# Side-chain swaps in a minibinder against a DUF2764 family protein

The starting design is a helical, 64-residue minibinder that lays its first two helices against a DUF2764 family protein from Methylococcaceae.

Starting design: MTQKEIILEAFLFFARIYKDEGEKPDREVFKSVAKYFGEFKSEEELERYTDKILKEAIKEVEKE

Target: MKDDYYTVVASFPHLPYFAGAERLPLSRLRLEQRLRMLDGDESRQIVQAEFLAGWRMPAGKLGGGNIATHYKKTLQSISQPVLREFVEYRLDIQTVVAALRMRLAGRDPKQYPGTWGIGRLVKHIEAHWDAADFRLGTTFPWLNEAGSYLAAGDAMALDRLLMDVVWRHLSRLGDTNSFGFEPIVAFVFKWDILQAWLQRDASAAKQRFQTLIEEIKHVQ

This is the structural model for those sequences.
């Protein structure tokens, strides 16, 4: 079992920091081929985690009660402890950002019709609503910066900030236990961030008639 | 799981949510999901694939 993780991890190419990358070092198909070396249950759980925590997945846009219920059910089926903790971390970030948006809109979480957030921080945030950082500033030191981007309507800056936050978290995670599942989670979700970043650059380039800019700036 | 199987599973997951919310599935959401897991040569290929699999997913969810 440990040998399976080591072999899988050894097959992963280096991922450059997302904002400096010009291309994916590994295609989605090649990533999937590597992950098939895992136990079938572990492979399935990674896919389920991508449904909940994938960068381009609609999770951050959904605040309805039924979406929260489906996410909780799927989260319960993710038993691999490293993967589960990462998904919960991602849901915590989404919940904190949802709370910042709700405050900016002047809305009270106690009067929200249905579920406004998912996971372990919902009650804490409600209890500390009057504090500017919800008393989470040590845990999420980026909160004030995120709030500033939200107030300015700067969605691209917010997204880049959150990508950087999660990327650095994954970097620390991947260095924790070289024979464990941690490097696998780190690689999969760094790859996810990198793909999301590169796709966003391509879209921006298109919208501005940016073929020339792509050729000048090595945008792929 | 194959890439196509993963995309169908993802479409079923989100289609169930739309059904439970009583909302019409948003094609752009499913296009983003397909693009996340798949590799497509053109926007037209992505759209055709998305429409095909979304129809299958909606049909399957309605049987439940």
């Amino acid at each position: 079992m440990k040998d399976d993780y080591y072999t899988v991890v050894a097959s992963f190419p280096h991922l450059p920091y997302f904002a400096g990358a010009e291309r994916l070092p590994l295609s989605r198909l090649r990533l999937e081929q590597r992950l098939r070396m895992l136990d079938g249950d572990e492979s399935r759980q990674i896919v389920q985690a991508e449904f909940l925590a994938g960068w381009r997945m609609p999770a951050g846009k959904l605040g309805g009660g039924n979406i929260a219920t489906h996410y909780k059910k799927t989260l319960q089926s993710i038993s691999q402890p490293v993967l589960r903790e990462f998904v919960e971390y991602r849901l915590d970030i989404q919940t904190v950002v949802a709370a910042l948006r709700m405050r900016l809109a002047g809305r009270d979480p106690k009067q929200y019709p249905g579920t406004w957030g998912i996971g372990r921080l919902v009650k804490h945030i409600e209890a500390h609503w009057d504090a500017a950082d919800f008393r989470l500033g040590t845990t999420f030191p980026w909160l004030n910066e995120a709030g500033s981007y939200l107030a300015a309507g700067d969605a691209m800056a917010l997204d880049r900030l959150l990508m950087d936050v999660v990327w650095r978290h994954l970097s620390r995670l991947g260095d924790t236990n070289s024979f464990g599942f941690e490097p696998i989670v780190a690689f999969v979700f760094k790859w996810d961030i990198l793909q999301a970043w590169l796709q966003r650059d391509a879209s921006a380039a298109k919208q501005r008639f940016q073929t020339l800019i792509e050729e000048i700036k090595h945008v792929q | 799981m194959t890439q196509k199987e993963i995309i169908l599973e993802a479409f079923l997951f989100f289609a169930r949510i739309y059904k439970d919310e009583g909302e019409k599935p948003d094609r752009e959401v499913f296009k983003s999901v397909a693009k996340y897991f798949g590799e497509f040569k053109s926007e037209e290929e992505l759209e055709r694939y998305t429409d095909k699999i979304l129809k299958e997913a909606i049909k399957e969810v309605e049987k439940e």

On binder helix 1, Ile6 meets target Val47, while Glu9, Ala10 and Phe13 gather around target Phe51. The helix ends near target Asn66 and His70. Helix 2 covers target Pro58 and sets Tyr36 and Phe37 against target Glu50 and Met57. All structures and binding effects here are computed predictions, not measurements.

## 1. E9L/R16P

What follows from making E9L/R16P in binder helix 1?

Prediction: The candidate is expected to be a weaker binder than the starting design. Binder Glu9 originally rests on target Phe51 and Arg16 grazes target His70, but the candidate cannot be placed reliably. Proline may disrupt the helix, although the effects of the two swaps cannot be separated.

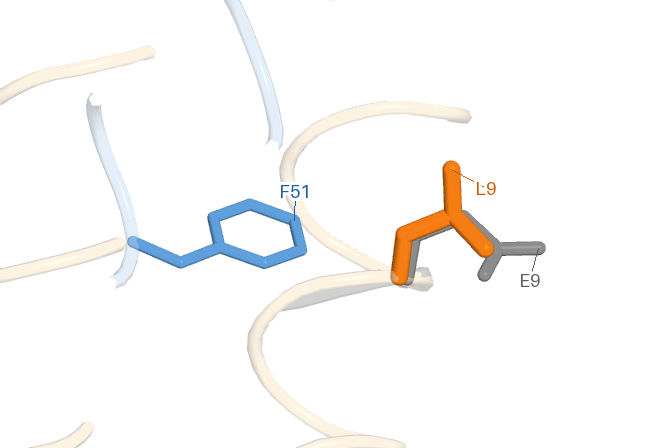
E9L is overlaid on the earlier pose near target Phe51, with the old side chain gray, the new one orange and the target blue. Only one of the repeated predictions is pictured each time, with dashes for its possible hydrogen bonds; a bond that most other predictions lack is treated as absent in the text.

## 2. I6T/A10V

How does helix 1 respond to I6T/A10V?

Prediction: The pair is predicted to impair binding. Binder Ile6 and Ala10 lie against target Val47 and Phe51, respectively, and after the swaps the pose is uncertain. Threonine brings polarity to a nonpolar contact and valine adds bulk, so either could be responsible.

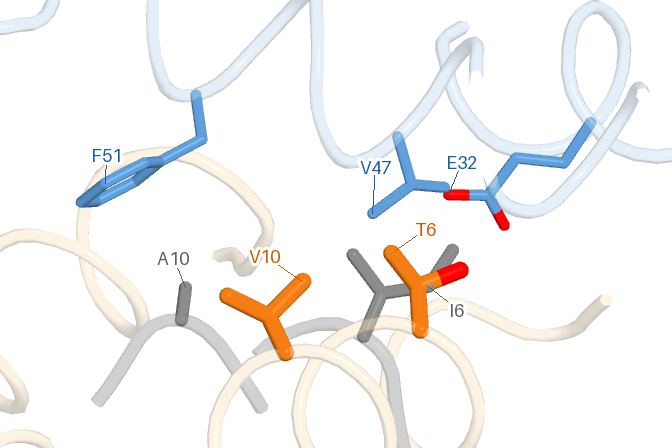
I6T/A10V is shown with target Glu32, Val47 and Phe51.

## 3. S32V

Does S32V, in binder helix 2, alter binding?

Prediction: It is predicted to be deleterious. Binder Ser32 has no consistent target partner in the starting design, and the valine candidate has no dependable pose, so contacts offer no explanation. Valine branches close to the backbone, which may suit this helix poorly.

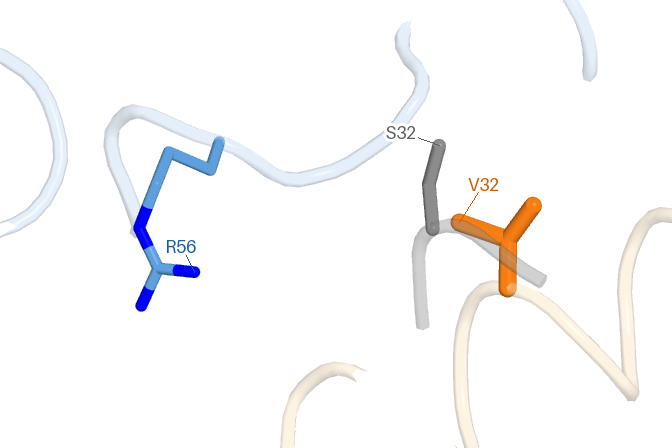
S32V appears beside target Arg56.

## 4. A10L

What happens when A10L lengthens a nonpolar side chain in helix 1?

Prediction: A weaker binder is expected. The methyl group of binder Ala10 touches target Phe51, whereas with leucine the binder's placement is unclear. Leucine often sits well against aromatic rings, but it may lack the room here.

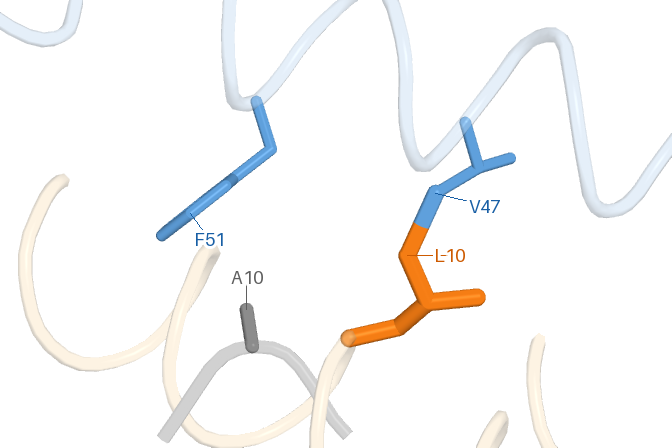
A10L is shown with target Val47 and Phe51.

## 5. A10F

How does an aromatic ring fare at the same position, with A10F?

Prediction: This swap is predicted to impair binding. No trustworthy arrangement replaces the contact between binder Ala10 and target Phe51. Two rings need space to stack, and the helix probably lies too close to the target to provide it.

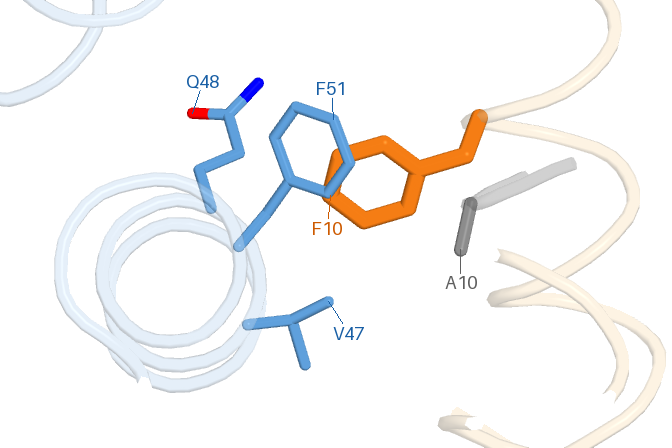
A10F appears with target Val47, Gln48 and Phe51.

## 6. F14I

What does F14I, an aromatic-to-aliphatic swap in helix 1, do?

Prediction: The candidate is expected to bind more weakly. Binder Phe14 leans on target Met57 and Pro58, while isoleucine leaves the pose unresolved. Both residues are hydrophobic, which suggests that the ring's reach or flat shape matters.

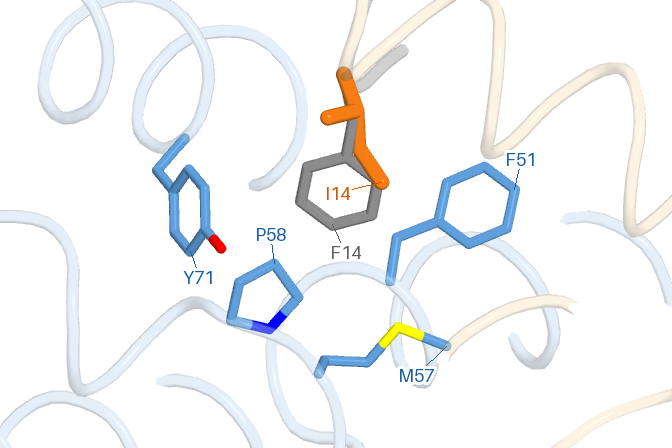
F14I is overlaid on the earlier pose among target Phe51, Met57, Pro58 and Tyr71.

## 7. F13D

What is the effect of F13D in helix 1?

Prediction: The swap is predicted to be deleterious, leaving the starting design as the best design so far. Binder Phe13 nestles against target Phe51 and Tyr71, and the aspartate candidate finds no convincing fit. A short, charged side chain is probably a poor partner for these rings.

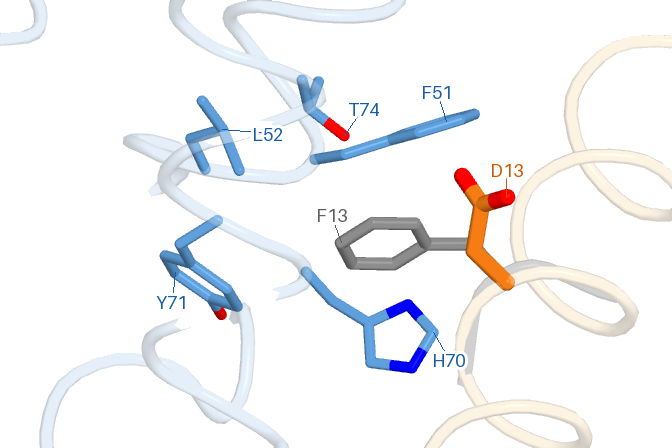
F13D is overlaid on the earlier pose near target Phe51, Leu52, His70 and Tyr71.

## 8. A10I

How does A10I compare with the starting design?

Prediction: It is expected to be a weaker binder. Binder Ala10 sits against target Phe51, but where isoleucine would sit is uncertain. Together with the leucine and phenylalanine results, this points to a size limit at this spot on helix 1.

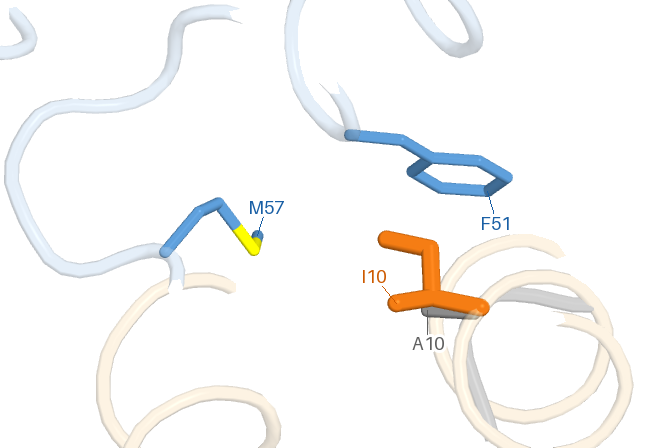
A10I is overlaid on the earlier pose beside target Phe51 and Met57.

## 9. E21Q

What comes of E21Q, which turns an acid into an amide at the end of helix 1?

Prediction: It is predicted to improve binding, and the candidate becomes the best design so far. Binder Glu21 touches target Asn66 and hydrogen-bonds to its backbone, whereas Gln21 bonds to the backbone of target Gly63. A neutral amide can donate as well as accept hydrogen bonds, which may suit this target loop better.

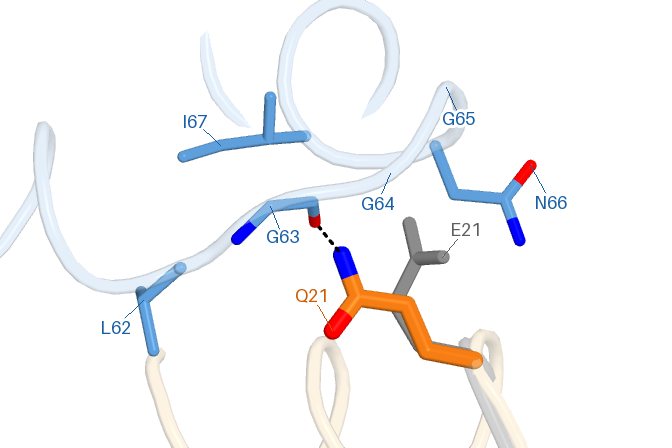
E21Q is shown along the target stretch from Leu62 to Ile67.

## 10. I6A/F14Y

With E21Q in place, what does I6A/F14Y do in helix 1?

Prediction: The candidate is expected to be a much stronger binder, and both swaps are carried forward. Binder Ala6 keeps the contact that isoleucine makes with target Val47. Binder Phe14 touches target Met57, Pro58 and Leu62; Tyr14 retains the latter two and hydrogen-bonds to the backbone of target Phe51.

Elsewhere, binder Met1 gains contact with target Val47, and the backbones of binder Met1 and Gln3 form hydrogen bonds to target Ser43 and Glu32, respectively. Alanine may let this end of the binder settle closer while tyrosine preserves a useful ring, but neither swap can be credited alone.

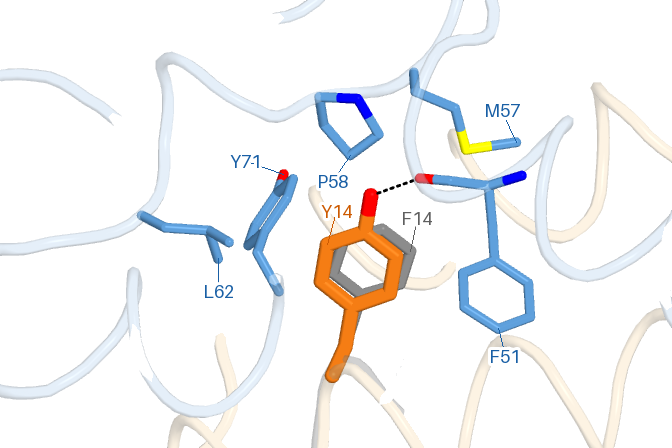
F14Y appears among target Phe51, Met57, Pro58, Leu62 and Tyr71.

## 11. A10G

What happens when A10G is added to I6A/F14Y/E21Q?

Prediction: The swap is predicted to be beneficial and joins the best design so far. Binder Ala10 presses on target Phe51, which Gly10 only brushes. Hydrogen bonds from binder Glu9 to target Gln48 and from binder Tyr14 to the target Phe51 backbone disappear, so the contacts do not explain the gain. Since larger residues fare worse here, extra room for the target ring is a plausible reason.

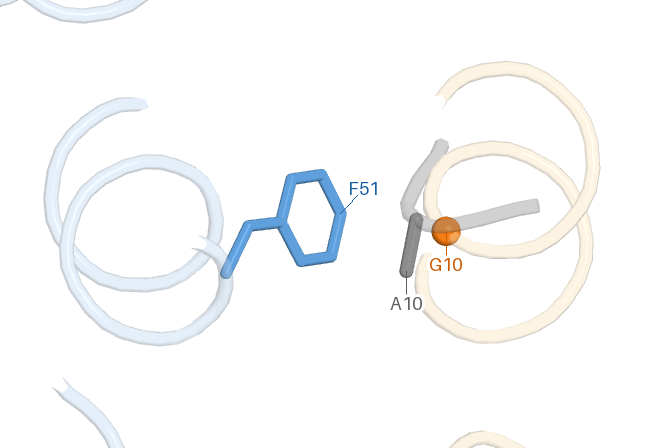
A10G is shown beside target Phe51.

## 12. S32E

Does placing a negative charge on helix 2 with S32E make a difference?

Prediction: It is predicted to be neutral, so serine stays. Binder Ser32 by now touches target Pro58, and glutamate keeps that contact while adding a salt bridge to target Lys61. The cost of drawing charges out of water may offset their attraction. Glutamate also suits helices better than valine, though S32V is tested in an earlier design.

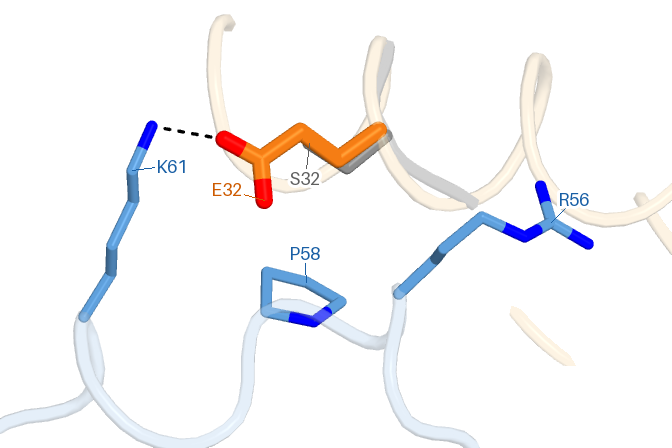
S32E appears with target Arg56, Pro58 and Lys61.

## 13. E47D

How does E47D, in binder helix 3, affect the design?

Prediction: A weaker binder is expected, and the swap is dropped. Neither acid makes lasting contact with the target. A new hydrogen bond from binder Glu39 to the backbone of target Leu29 does not account for the decline. Aspartate is a poorer helix former than glutamate and may unsettle the fold.

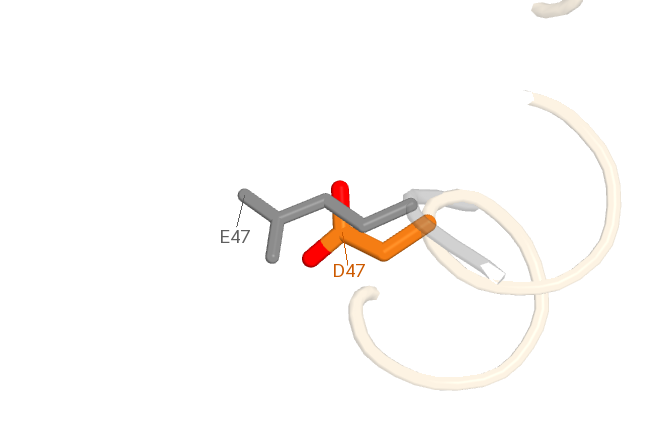
E47D is shown with no target residue near enough to draw.

## 14. R16S

What does R16S do in helix 1?

Prediction: It is predicted to impair binding, so arginine remains. Both side chains merely skim target His70, and the contacts give no clear cause. Serine, like the proline tried earlier, favors a helix less than arginine does, and both remove a positive charge; either property could matter.

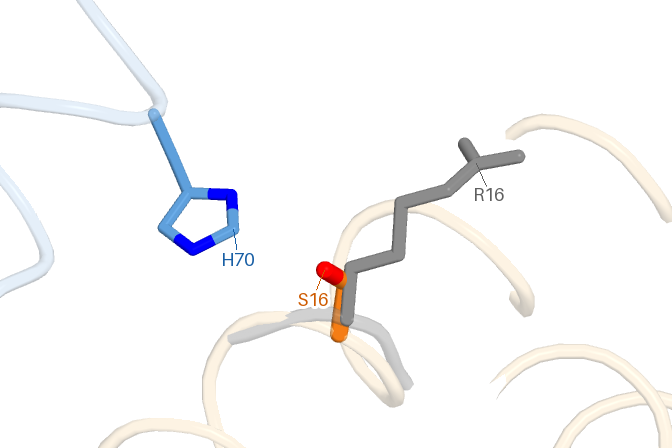
R16S appears beside target His70.

## 15. Y36L

How does the interface respond to Y36L in helix 2?

Prediction: The candidate is expected to be a far weaker binder and is set aside. Binder Tyr36 hydrogen-bonds to target Glu50 and also lies against Gly54, Arg56, Met57 and Asp192. Leu36 touches target Glu50, Phe51 and Met57 and keeps a backbone hydrogen bond to Arg56, but has no hydroxyl to offer Glu50.

Binder Ile17, Val33 and Phe37 also lose their respective contacts with target Leu62, Pro58 and Met57, although binder Tyr14 regains its bond to the target Phe51 backbone. The ring and polar tip of Tyr36 seem to help seat the wider interface.

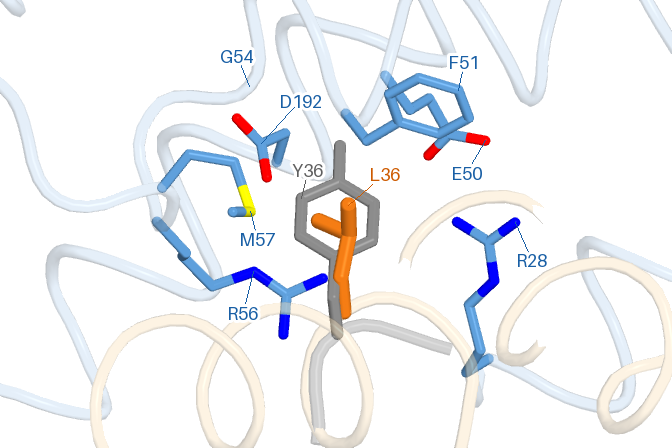
Y36L is shown among target Glu50, Phe51, Gly54, Arg56, Met57 and Asp192.

## 16. F11L

What results from F11L in helix 1?

Prediction: The swap is predicted to be strongly deleterious and is not kept. Neither residue engages the target consistently, yet binder Phe13 loses its contact with target Phe51. Phe11 may support the binder's own fold, holding the contacting face in position in a way the smaller leucine cannot.

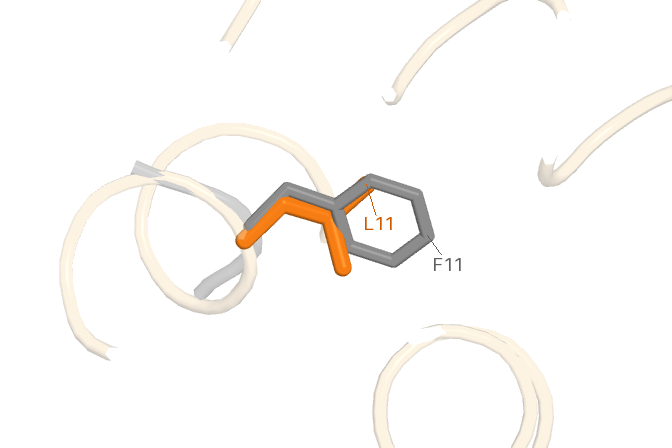
F11L is shown with no target residue within drawing range.

## 17. F37Y

What changes when F37Y adds a hydroxyl to a ring in helix 2?

Prediction: Binding is expected to stay about the same, and phenylalanine is retained. Either ring touches target Arg28, Val47, Glu50, Phe51 and Met57. Binder Tyr37 gains a hydrogen bond to target Glu50 as binder Tyr36 loses its own, and the binder Gln3 backbone lets go of target Glu32. These gains and losses may roughly cancel.

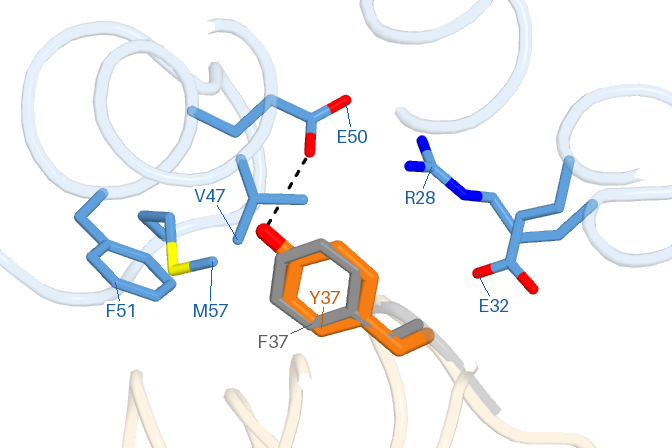
F37Y appears with target Arg28, Glu32, Val47, Glu50, Phe51 and Met57.

## The final design and what the target wants

The best design overall carries I6A/A10G/F14Y/E21Q and is expected to be a much stronger binder than the starting design, with a confidently modelled interface.

Final design: MTQKEAILEGFLFYARIYKDQGEKPDREVFKSVAKYFGEFKSEEELERYTDKILKEAIKEVEKE

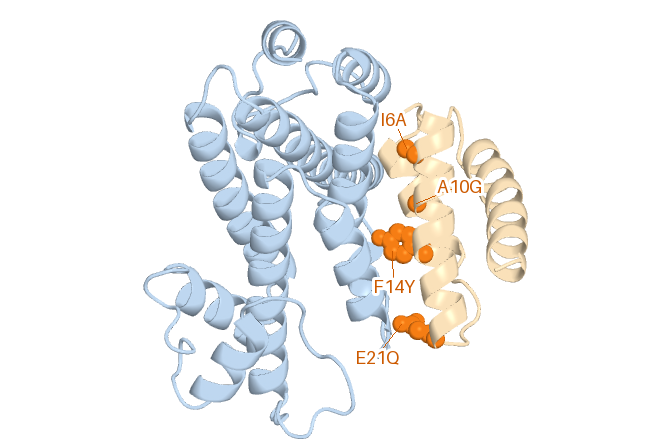
The final complex shows the target in pale blue, the binder in pale orange and the side chains that differ from the start as orange spheres.

The predictions favor a binder with an aromatic contact face. On helix 1, Phe13 meets target Phe51, Leu52 and Tyr71, while Tyr14 covers target Pro58 and Leu62. On helix 2, Tyr36 supplies a ring and a hydrogen bond to target Glu50, and position 37 accepts phenylalanine or tyrosine.

They also favor glycine at binder position 10, opposite target Phe51, and glutamine at 21, beside the target's Gly63 loop. Alanine at 6 is supported only in combination with Tyr14. Binder Phe11, Arg16 and Glu47 appear worth keeping despite little or no target contact.

The swaps predicted to be worth avoiding add bulk at binder position 10, remove the ring at 11, 13, 14 or 36, or introduce poor helix formers at 16, 32 or 47. An extra salt bridge or hydrogen bond does not by itself ensure stronger predicted binding.